Engineer: The target is a DUF6894 domain-containing protein from Sphingomonas: MLKVETPLCFKLLNLMTTYIFRVRTPDNIVHQVQCNELPDLDAAMAQAQRYARTLVRNPVRRGARTIGGALDVEVADRAIARLLLSEVAIQIS

The starting binder is a 91-residue minibinder: DKEDKKSINFFMKQFGIKSEKNFEAAMELMGIIMKYYDDSSEVDEIDDDMFDLFEKDKEGVKKFYEKYRNKFKKKSKEAYEDFERVMKKVL

Computed backbone of the complex, before any changes:
């Protein structure tokens, strides 16, 4: 881990993948995009959980009875994972 | 296009934000805050303030800016530039 060869370690930075994070209503498509360069799906899912918690914290704190929508994790314009905001809201209530 | 506005209105209601411009800025700021701050309790505090203050429209946006501008400036030149770029859209 500590041994870094400058030419190869510079190329390790090119192993990042662009992940796009979109909020989506139950009935339609919404384009609120975050874009992160992340090393793998595990990192992307951890980031998605952080975004989702932030998105529901305010309505939960204000006592919203229903929290709708989803956060999609996308690679190359394809949704590869979806977090339901209602489920995240239950976890932090 | 009409479906896009309906969808934005859905989340505006859910977050209590009354302006499409403020909603878009809040989404950008959420990413900026997570980019520059690692501590989850610190990130949560800034995010909670942002949504609480942006609910109060123009006056709240100004208060959020004044409360946090120096914090981002102390963090780095890049953080301050990102914060200013987004806040200028809604001030």
């Amino acid at each position: 881990m500590l041994k870094v060869e400058t030419p190869l370690c510079f190329k390790l930075l090119n192993l990042m993948t662009t992940y796009i994070f979109r909020v989506r209503t139950p009935d339609n498509i919404v384009h609120q995009v975050q874009c992160n360069e992340l090393p793998d799906l595990d990192a992307a899912m951890a980031q998605a959980q952080r975004y989702a918690r932030t998105l529901v914290r305010n309505p939960v704190r204000r006592g919203a009875r229903t929290i709708g929508g989803a956060l999609d994790v996308e690679v190359a314009d394809r949704a590869i994972a979806r977090l339901l905001l209602s489920e995240v809201a239950i976890q932090i209530s | 296009d009409k479906e896009d506005k309906k969808s934005i209105n859905f989340f505006m209601k859910q977050f209590g934000i009354k302006s499409e411009k403020n909603f878009e800025a809040a989404m950008e700021l959420m990413g900026i805050i997570m980019k520059y701050y690692d501590d989850s309790s610190e990130v949560d505090e800034i995010d909670d303030d942002m949504f609480d203050l942006f609910e109060k429209d123009k006056e709240g946006v100004k208060k959020f800016y004044e409360k946090y501008r120096n914090k981002f400036k102390k963090k780095s030149k890049e953080a301050y530039e990102d914060f200013e770029r987004v806040m200028k859209k809604v001030l």

Where do they meet?

Analyst: Binder helix 1 lies against target strands and loops around Thr25 and Gly68. Helices 2 and 3 meet the target's helical stretch from Arg50 to Arg62. Every structure and outcome here is computed, with nothing measured.

Engineer: What about asparagine in place of Lys6, with arginine in place of Gln14, both in binder helix 1?

Analyst: Lys6 has no steady partner, while Gln14 rests on target Ile67 and hydrogen-bonds to the Gly68 backbone. The calculation disfavors this variant. Asn6 stays free, and Arg14 shifts to target Pro59 and the Thr66 backbone. Leaving the original loop contacts may be the cost, though the substitutions aren't separated.

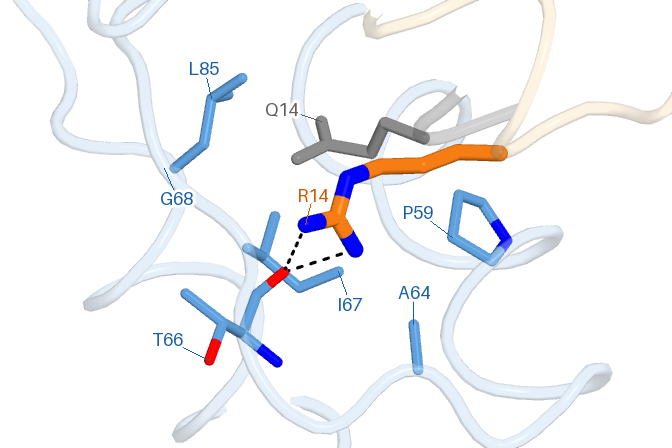
Arginine in place of Gln14 near target Pro59 and Thr66 to Gly68, with the old side chain gray, the new orange and target residues blue. The close-ups each come from a single predicted structure, whose polar contacts are dashed; the discussion ignores those that don't recur across predictions.

Engineer: And glutamate in place of Ser7, with glutamine in place of Met34?

Analyst: Ser7 hydrogen-bonds to target Asn28, and Met34, in helix 2, lies against target Arg50 and Tyr51. The calculation is essentially indifferent, so neither is kept. Glu7 has no lasting contact, while Gln34 retains the packing and bonds to target Gln47 and Thr54. Gains and losses may cancel.

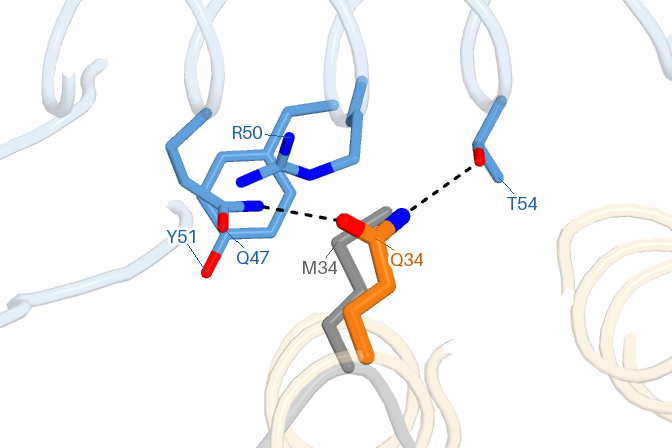
Glutamine in place of Met34, with target Gln47, Arg50, Tyr51 and Thr54.

Engineer: Valine in place of Ser7, with glutamate in place of Asp44?

Analyst: Ser7 has that Asn28 bond, and Asp44, in helix 3, forms salt bridges with target Arg53 and Arg57. This pair is favored and becomes the current lead. Val7 nestles against target Thr25, Ile29, Val30 and His31, binder residues 4, 6 and 8 gain contacts, and Glu44 keeps only Arg57. Nonpolar packing on the strands plausibly helps, but neither substitution can take sole credit.

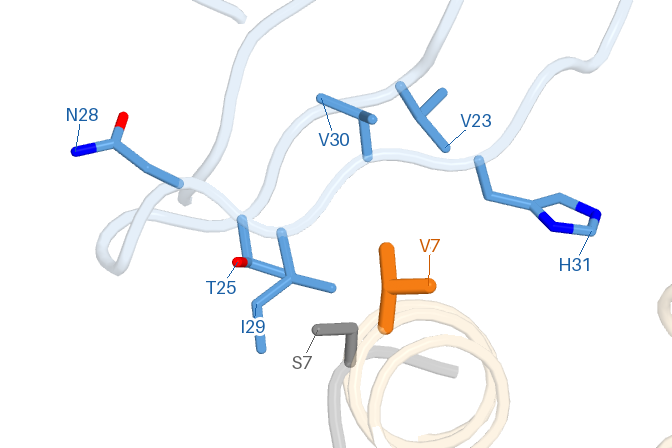
Valine in place of Ser7, with target Thr25 and Asn28 to His31.

Engineer: Leucine in place of Gln14?

Analyst: In the current lead, Gln14 contacts target Ile67 and Gly68, and its backbone bonds to target Arg62. The substitution is strongly disfavored. Leu14 touches only target Pro59, and its side chain cannot hydrogen-bond, which probably leaves the loop unanchored.

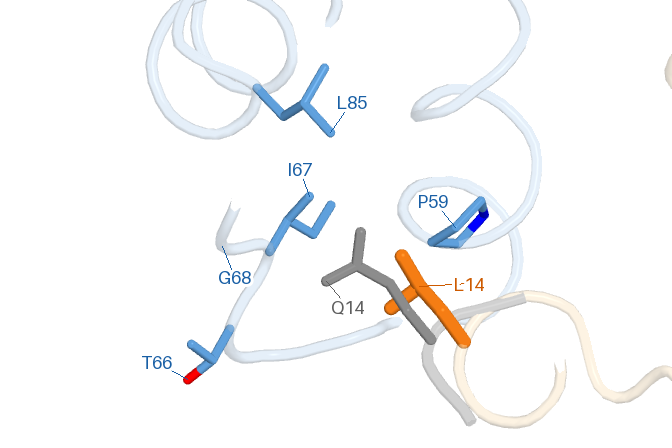
Leucine in place of Gln14, with target Pro59, Ile67 and Gly68.

Engineer: How about lysine in place of Gln14, facing that same loop?

Analyst: The calculation heavily disfavors it and finds no reliable binding arrangement. Lysine can donate hydrogen bonds, but its length and charge may be a poor substitute for a neutral amide.

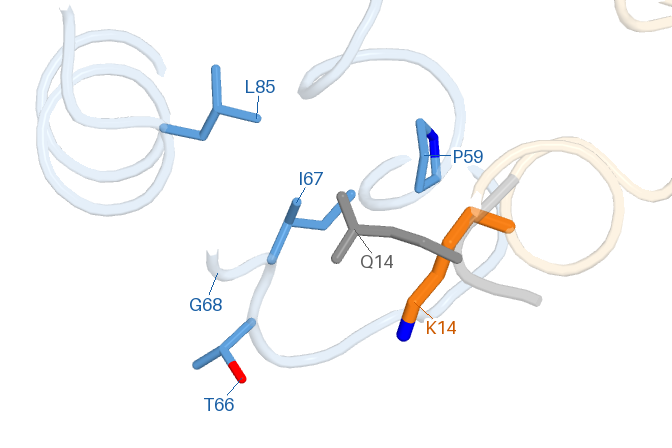
Lysine in place of Gln14, with target Pro59, Ile67 and Gly68.

Engineer: Glutamine in place of Glu24, with tyrosine in place of Asp47?

Analyst: Glu24, in helix 2, hydrogen-bonds to target His31. Asp47, in helix 3, touches and bonds to target Thr54. Together they are sharply disfavored. Gln24 lets go of His31, as do binder Asp4 and Phe23, while Tyr47 lies on target Tyr51 and Thr54. Either the loosened hold on His31 or the ring's bulk could be responsible.

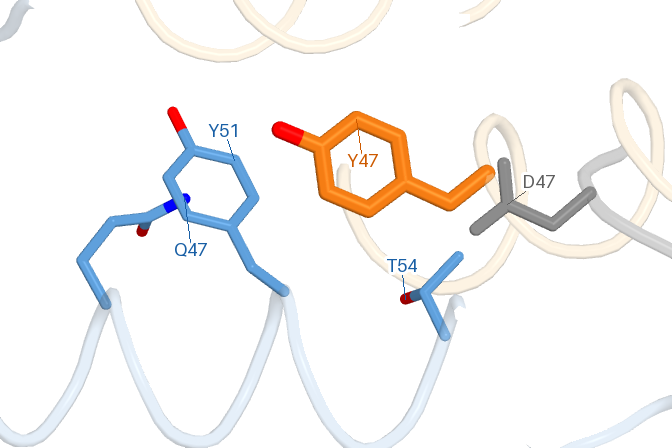
Tyrosine in place of Asp47, with target Gln47, Tyr51 and Thr54.

Engineer: Glutamate in place of Gln14, the residue bonded to target Gly68?

Analyst: It is disfavored by a wide margin, and the modelled complex is uncertain. Glutamate has nearly glutamine's shape but lacks its hydrogen-bond donor. With the other replacements, this suggests the loop needs a neutral amide at just that reach.

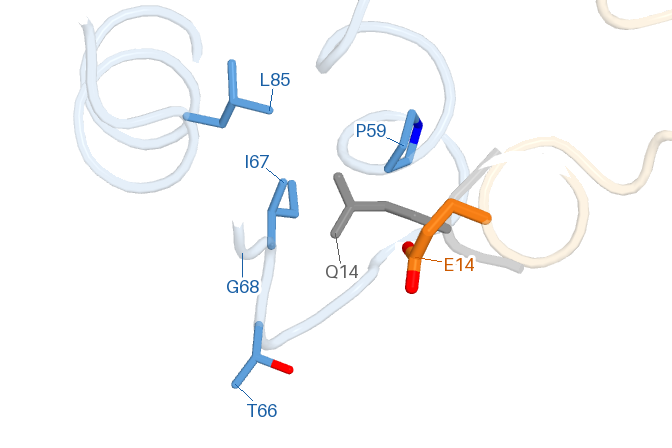
Glutamate in place of Gln14, with target Pro59, Ile67 and Gly68.

Engineer: Tyrosine in place of Met30?

Analyst: Met30, in helix 2, sits among target Gln34, Tyr51, Thr54 and Leu55. The calculation strongly disfavors the variant and cannot place it with confidence. A rigid ring probably overfills space that flexible methionine adapts to.

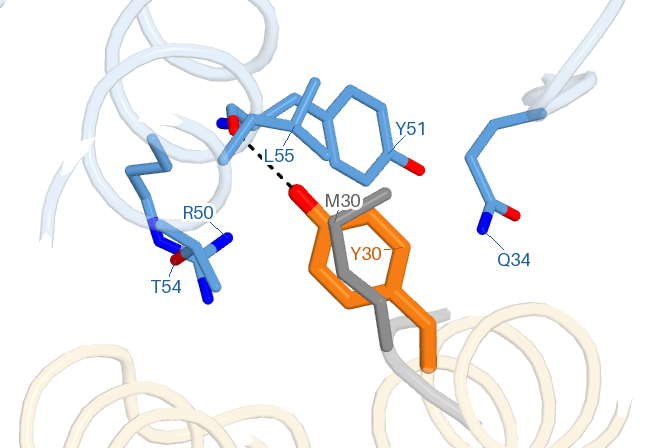
Tyrosine in place of Met30, with target Gln34, Tyr51, Thr54 and Leu55.

Engineer: Asparagine in place of Asp4?

Analyst: Asp4, early in helix 1, hydrogen-bonds to target His31. The substitution is favored and joins the current lead. Asn4 preserves the bond, binder Glu3 reaches target Ile29, and binder Asp52 pairs with target Arg62, which loses its bond to the Gln14 backbone. A neutral partner may suit this spot, though the contacts don't settle why.

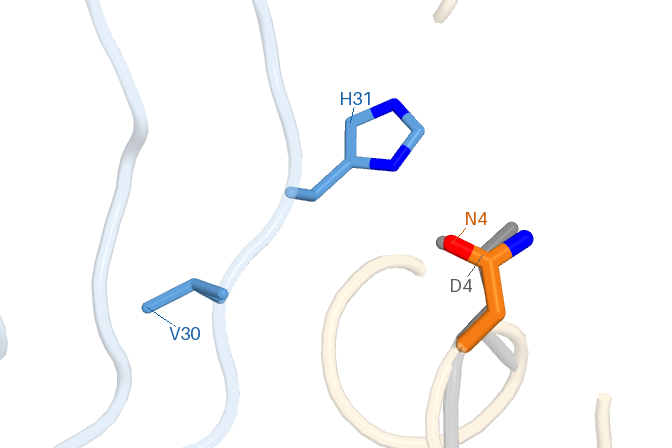
Asparagine in place of Asp4, with target Val30 and His31.

Engineer: Lysine in place of Ile8, with leucine in place of Met27?

Analyst: Ile8, in helix 1, leans on target His31. Met27, in helix 2, contacts target Val33 and Leu55, and its backbone bonds to target Gln34. This variant is heavily disfavored. Lys8 only grazes His31, and Leu27 scarcely reaches His31, Val33 or Leu55. Looser packing at either position could explain it.

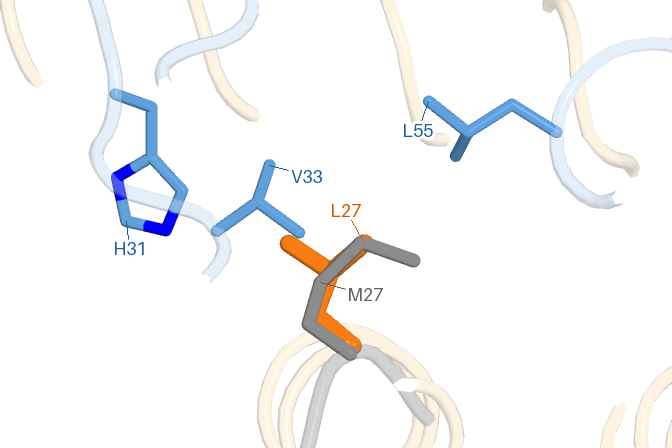
Leucine in place of Met27, with target His31, Val33 and Leu55.

Engineer: Leucine in place of Gly31?

Analyst: Gly31, in helix 2, just brushes target Gln34 and Tyr51. Leucine is strongly disfavored, with no dependable docking predicted. The helix likely passes too close to the target to fit such a side chain.

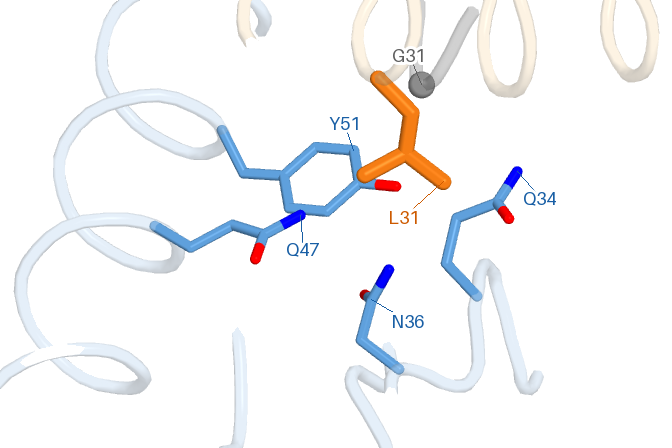
Leucine in place of Gly31, with target Gln34, Asn36, Gln47 and Tyr51.

Engineer: Lysine in place of Glu24, which bonds to target His31?

Analyst: The calculation disfavors it markedly. Lys24 finds no stable partner, and binder Glu3 slips off target Ile29. Glutamine also lost the histidine contact, so the carboxylate seems to matter here.

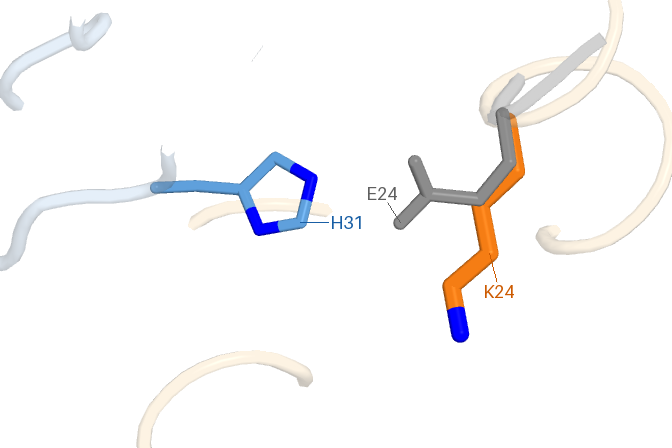
Lysine in place of Glu24, with target His31.

Engineer: Tyrosine in place of Phe10, and tyrosine in place of Phe51?

Analyst: Phe10, in helix 1, covers target Thr25, Pro26 and Gly68, while Phe51, in helix 3, rests on target Asn58. The pair is severely disfavored, leaving the binder's position unresolved. An added hydroxyl may be crowded or buried without a partner, but which one is unclear.

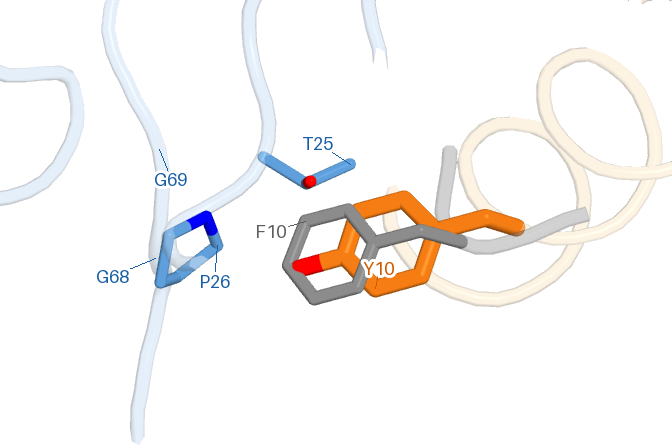
Tyrosine in place of Phe10, with target Thr25, Pro26, Gly68 and Gly69.

Engineer: Lysine in place of Phe15?

Analyst: Phe15, in helix 1, lies against target Leu55. Lysine is strongly disfavored and yields no trustworthy complex. It presumably sacrifices hydrophobic packing while bringing positive charge toward an arginine-rich helix.

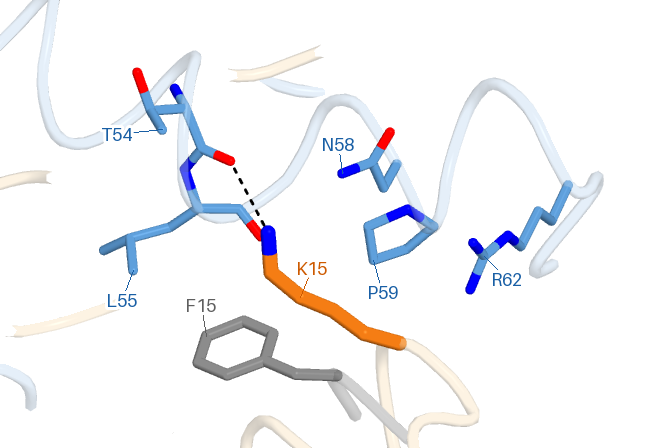
Lysine in place of Phe15, with target Leu55, Pro59 and Arg62.

Engineer: Glutamine in place of Ile8, the residue leaning on target His31?

Analyst: The calculation disfavors this by a large margin. Gln8 holds no lasting contact, and binder Met27 and Met30 both lose target Gln34. Like the lysine variant, it suggests that nonpolar packing here helps seat helix 2 as well.

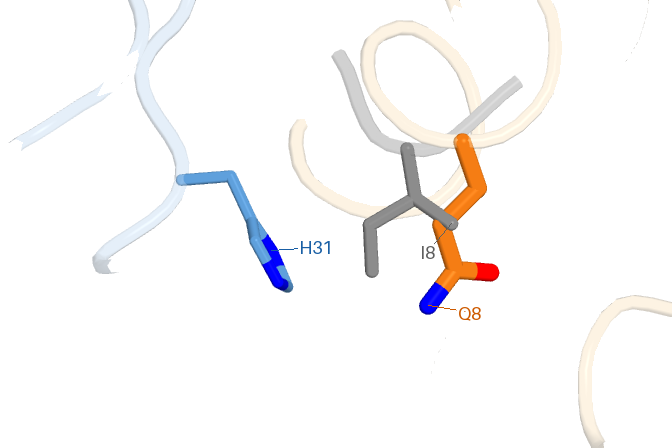
Glutamine in place of Ile8, with target His31.

Engineer: Threonine in place of Asp47, which touches and bonds to target Thr54?

Analyst: This is favored by the calculation and is kept. Thr47 still rests on Thr54 without the hydrogen bond, and binder Asp52 loses its bridge to target Arg62. The contacts don't explain the gain; perhaps a small, uncharged residue is easier to bury.

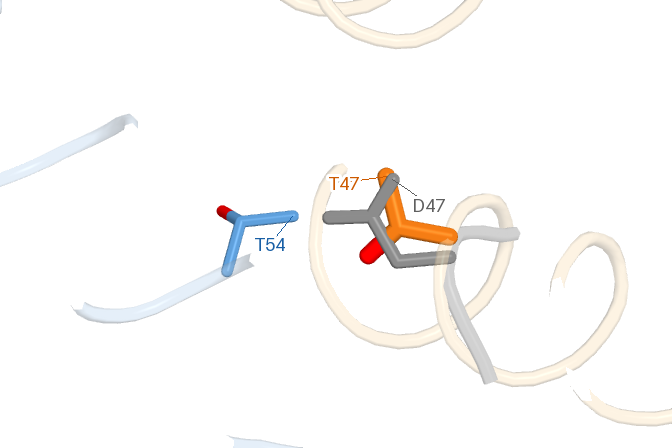
Threonine in place of Asp47, with target Thr54.

Engineer: Which design comes out best overall?

Analyst: That last variant, carrying Asn4, Val7, Glu44 and Thr47. It is strongly favored over the start, with a confidently predicted interface: DKENKKVINFFMKQFGIKSEKNFEAAMELMGIIMKYYDDSSEVEEITDDMFDLFEKDKEGVKKFYEKYRNKFKKKSKEAYEDFERVMKKVL

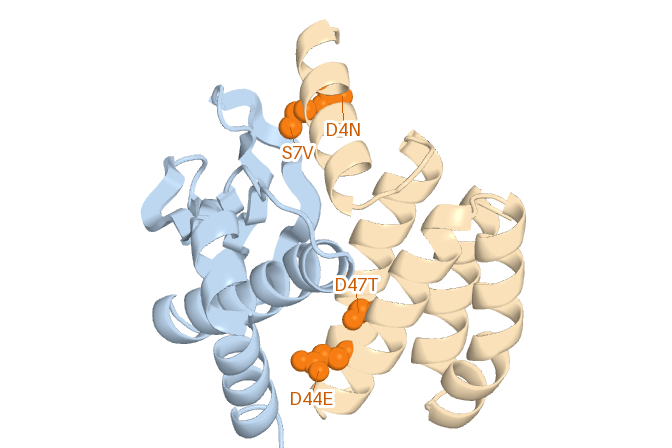
The final complex, with the target pale blue, the binder pale orange and side chains that differ from the start as orange spheres.

Engineer: So what does this target want from a binder?

Analyst: The predictions favor nonpolar Val7, Ile8, Phe10 and Phe11 against the target's strands and loops, with Asn4 and Glu24 bonding to target His31 and Gln14 to the Gly68 backbone. Binder Phe15, Met27 and Met30 gather around target Leu55, and Gly31 allows a close approach. Helix 3 offers a compact, neutral residue at 47 and the acidic Glu44, Asp48, Asp52 and Glu55 to the target's arginines, though those acids aren't tested individually.

They argue against replacing Gln14, adding bulk at binder positions 30 or 31, putting polar side chains at 8 or 15, reversing the charge at 24, or adding hydroxyls to Phe10 and Phe51 together.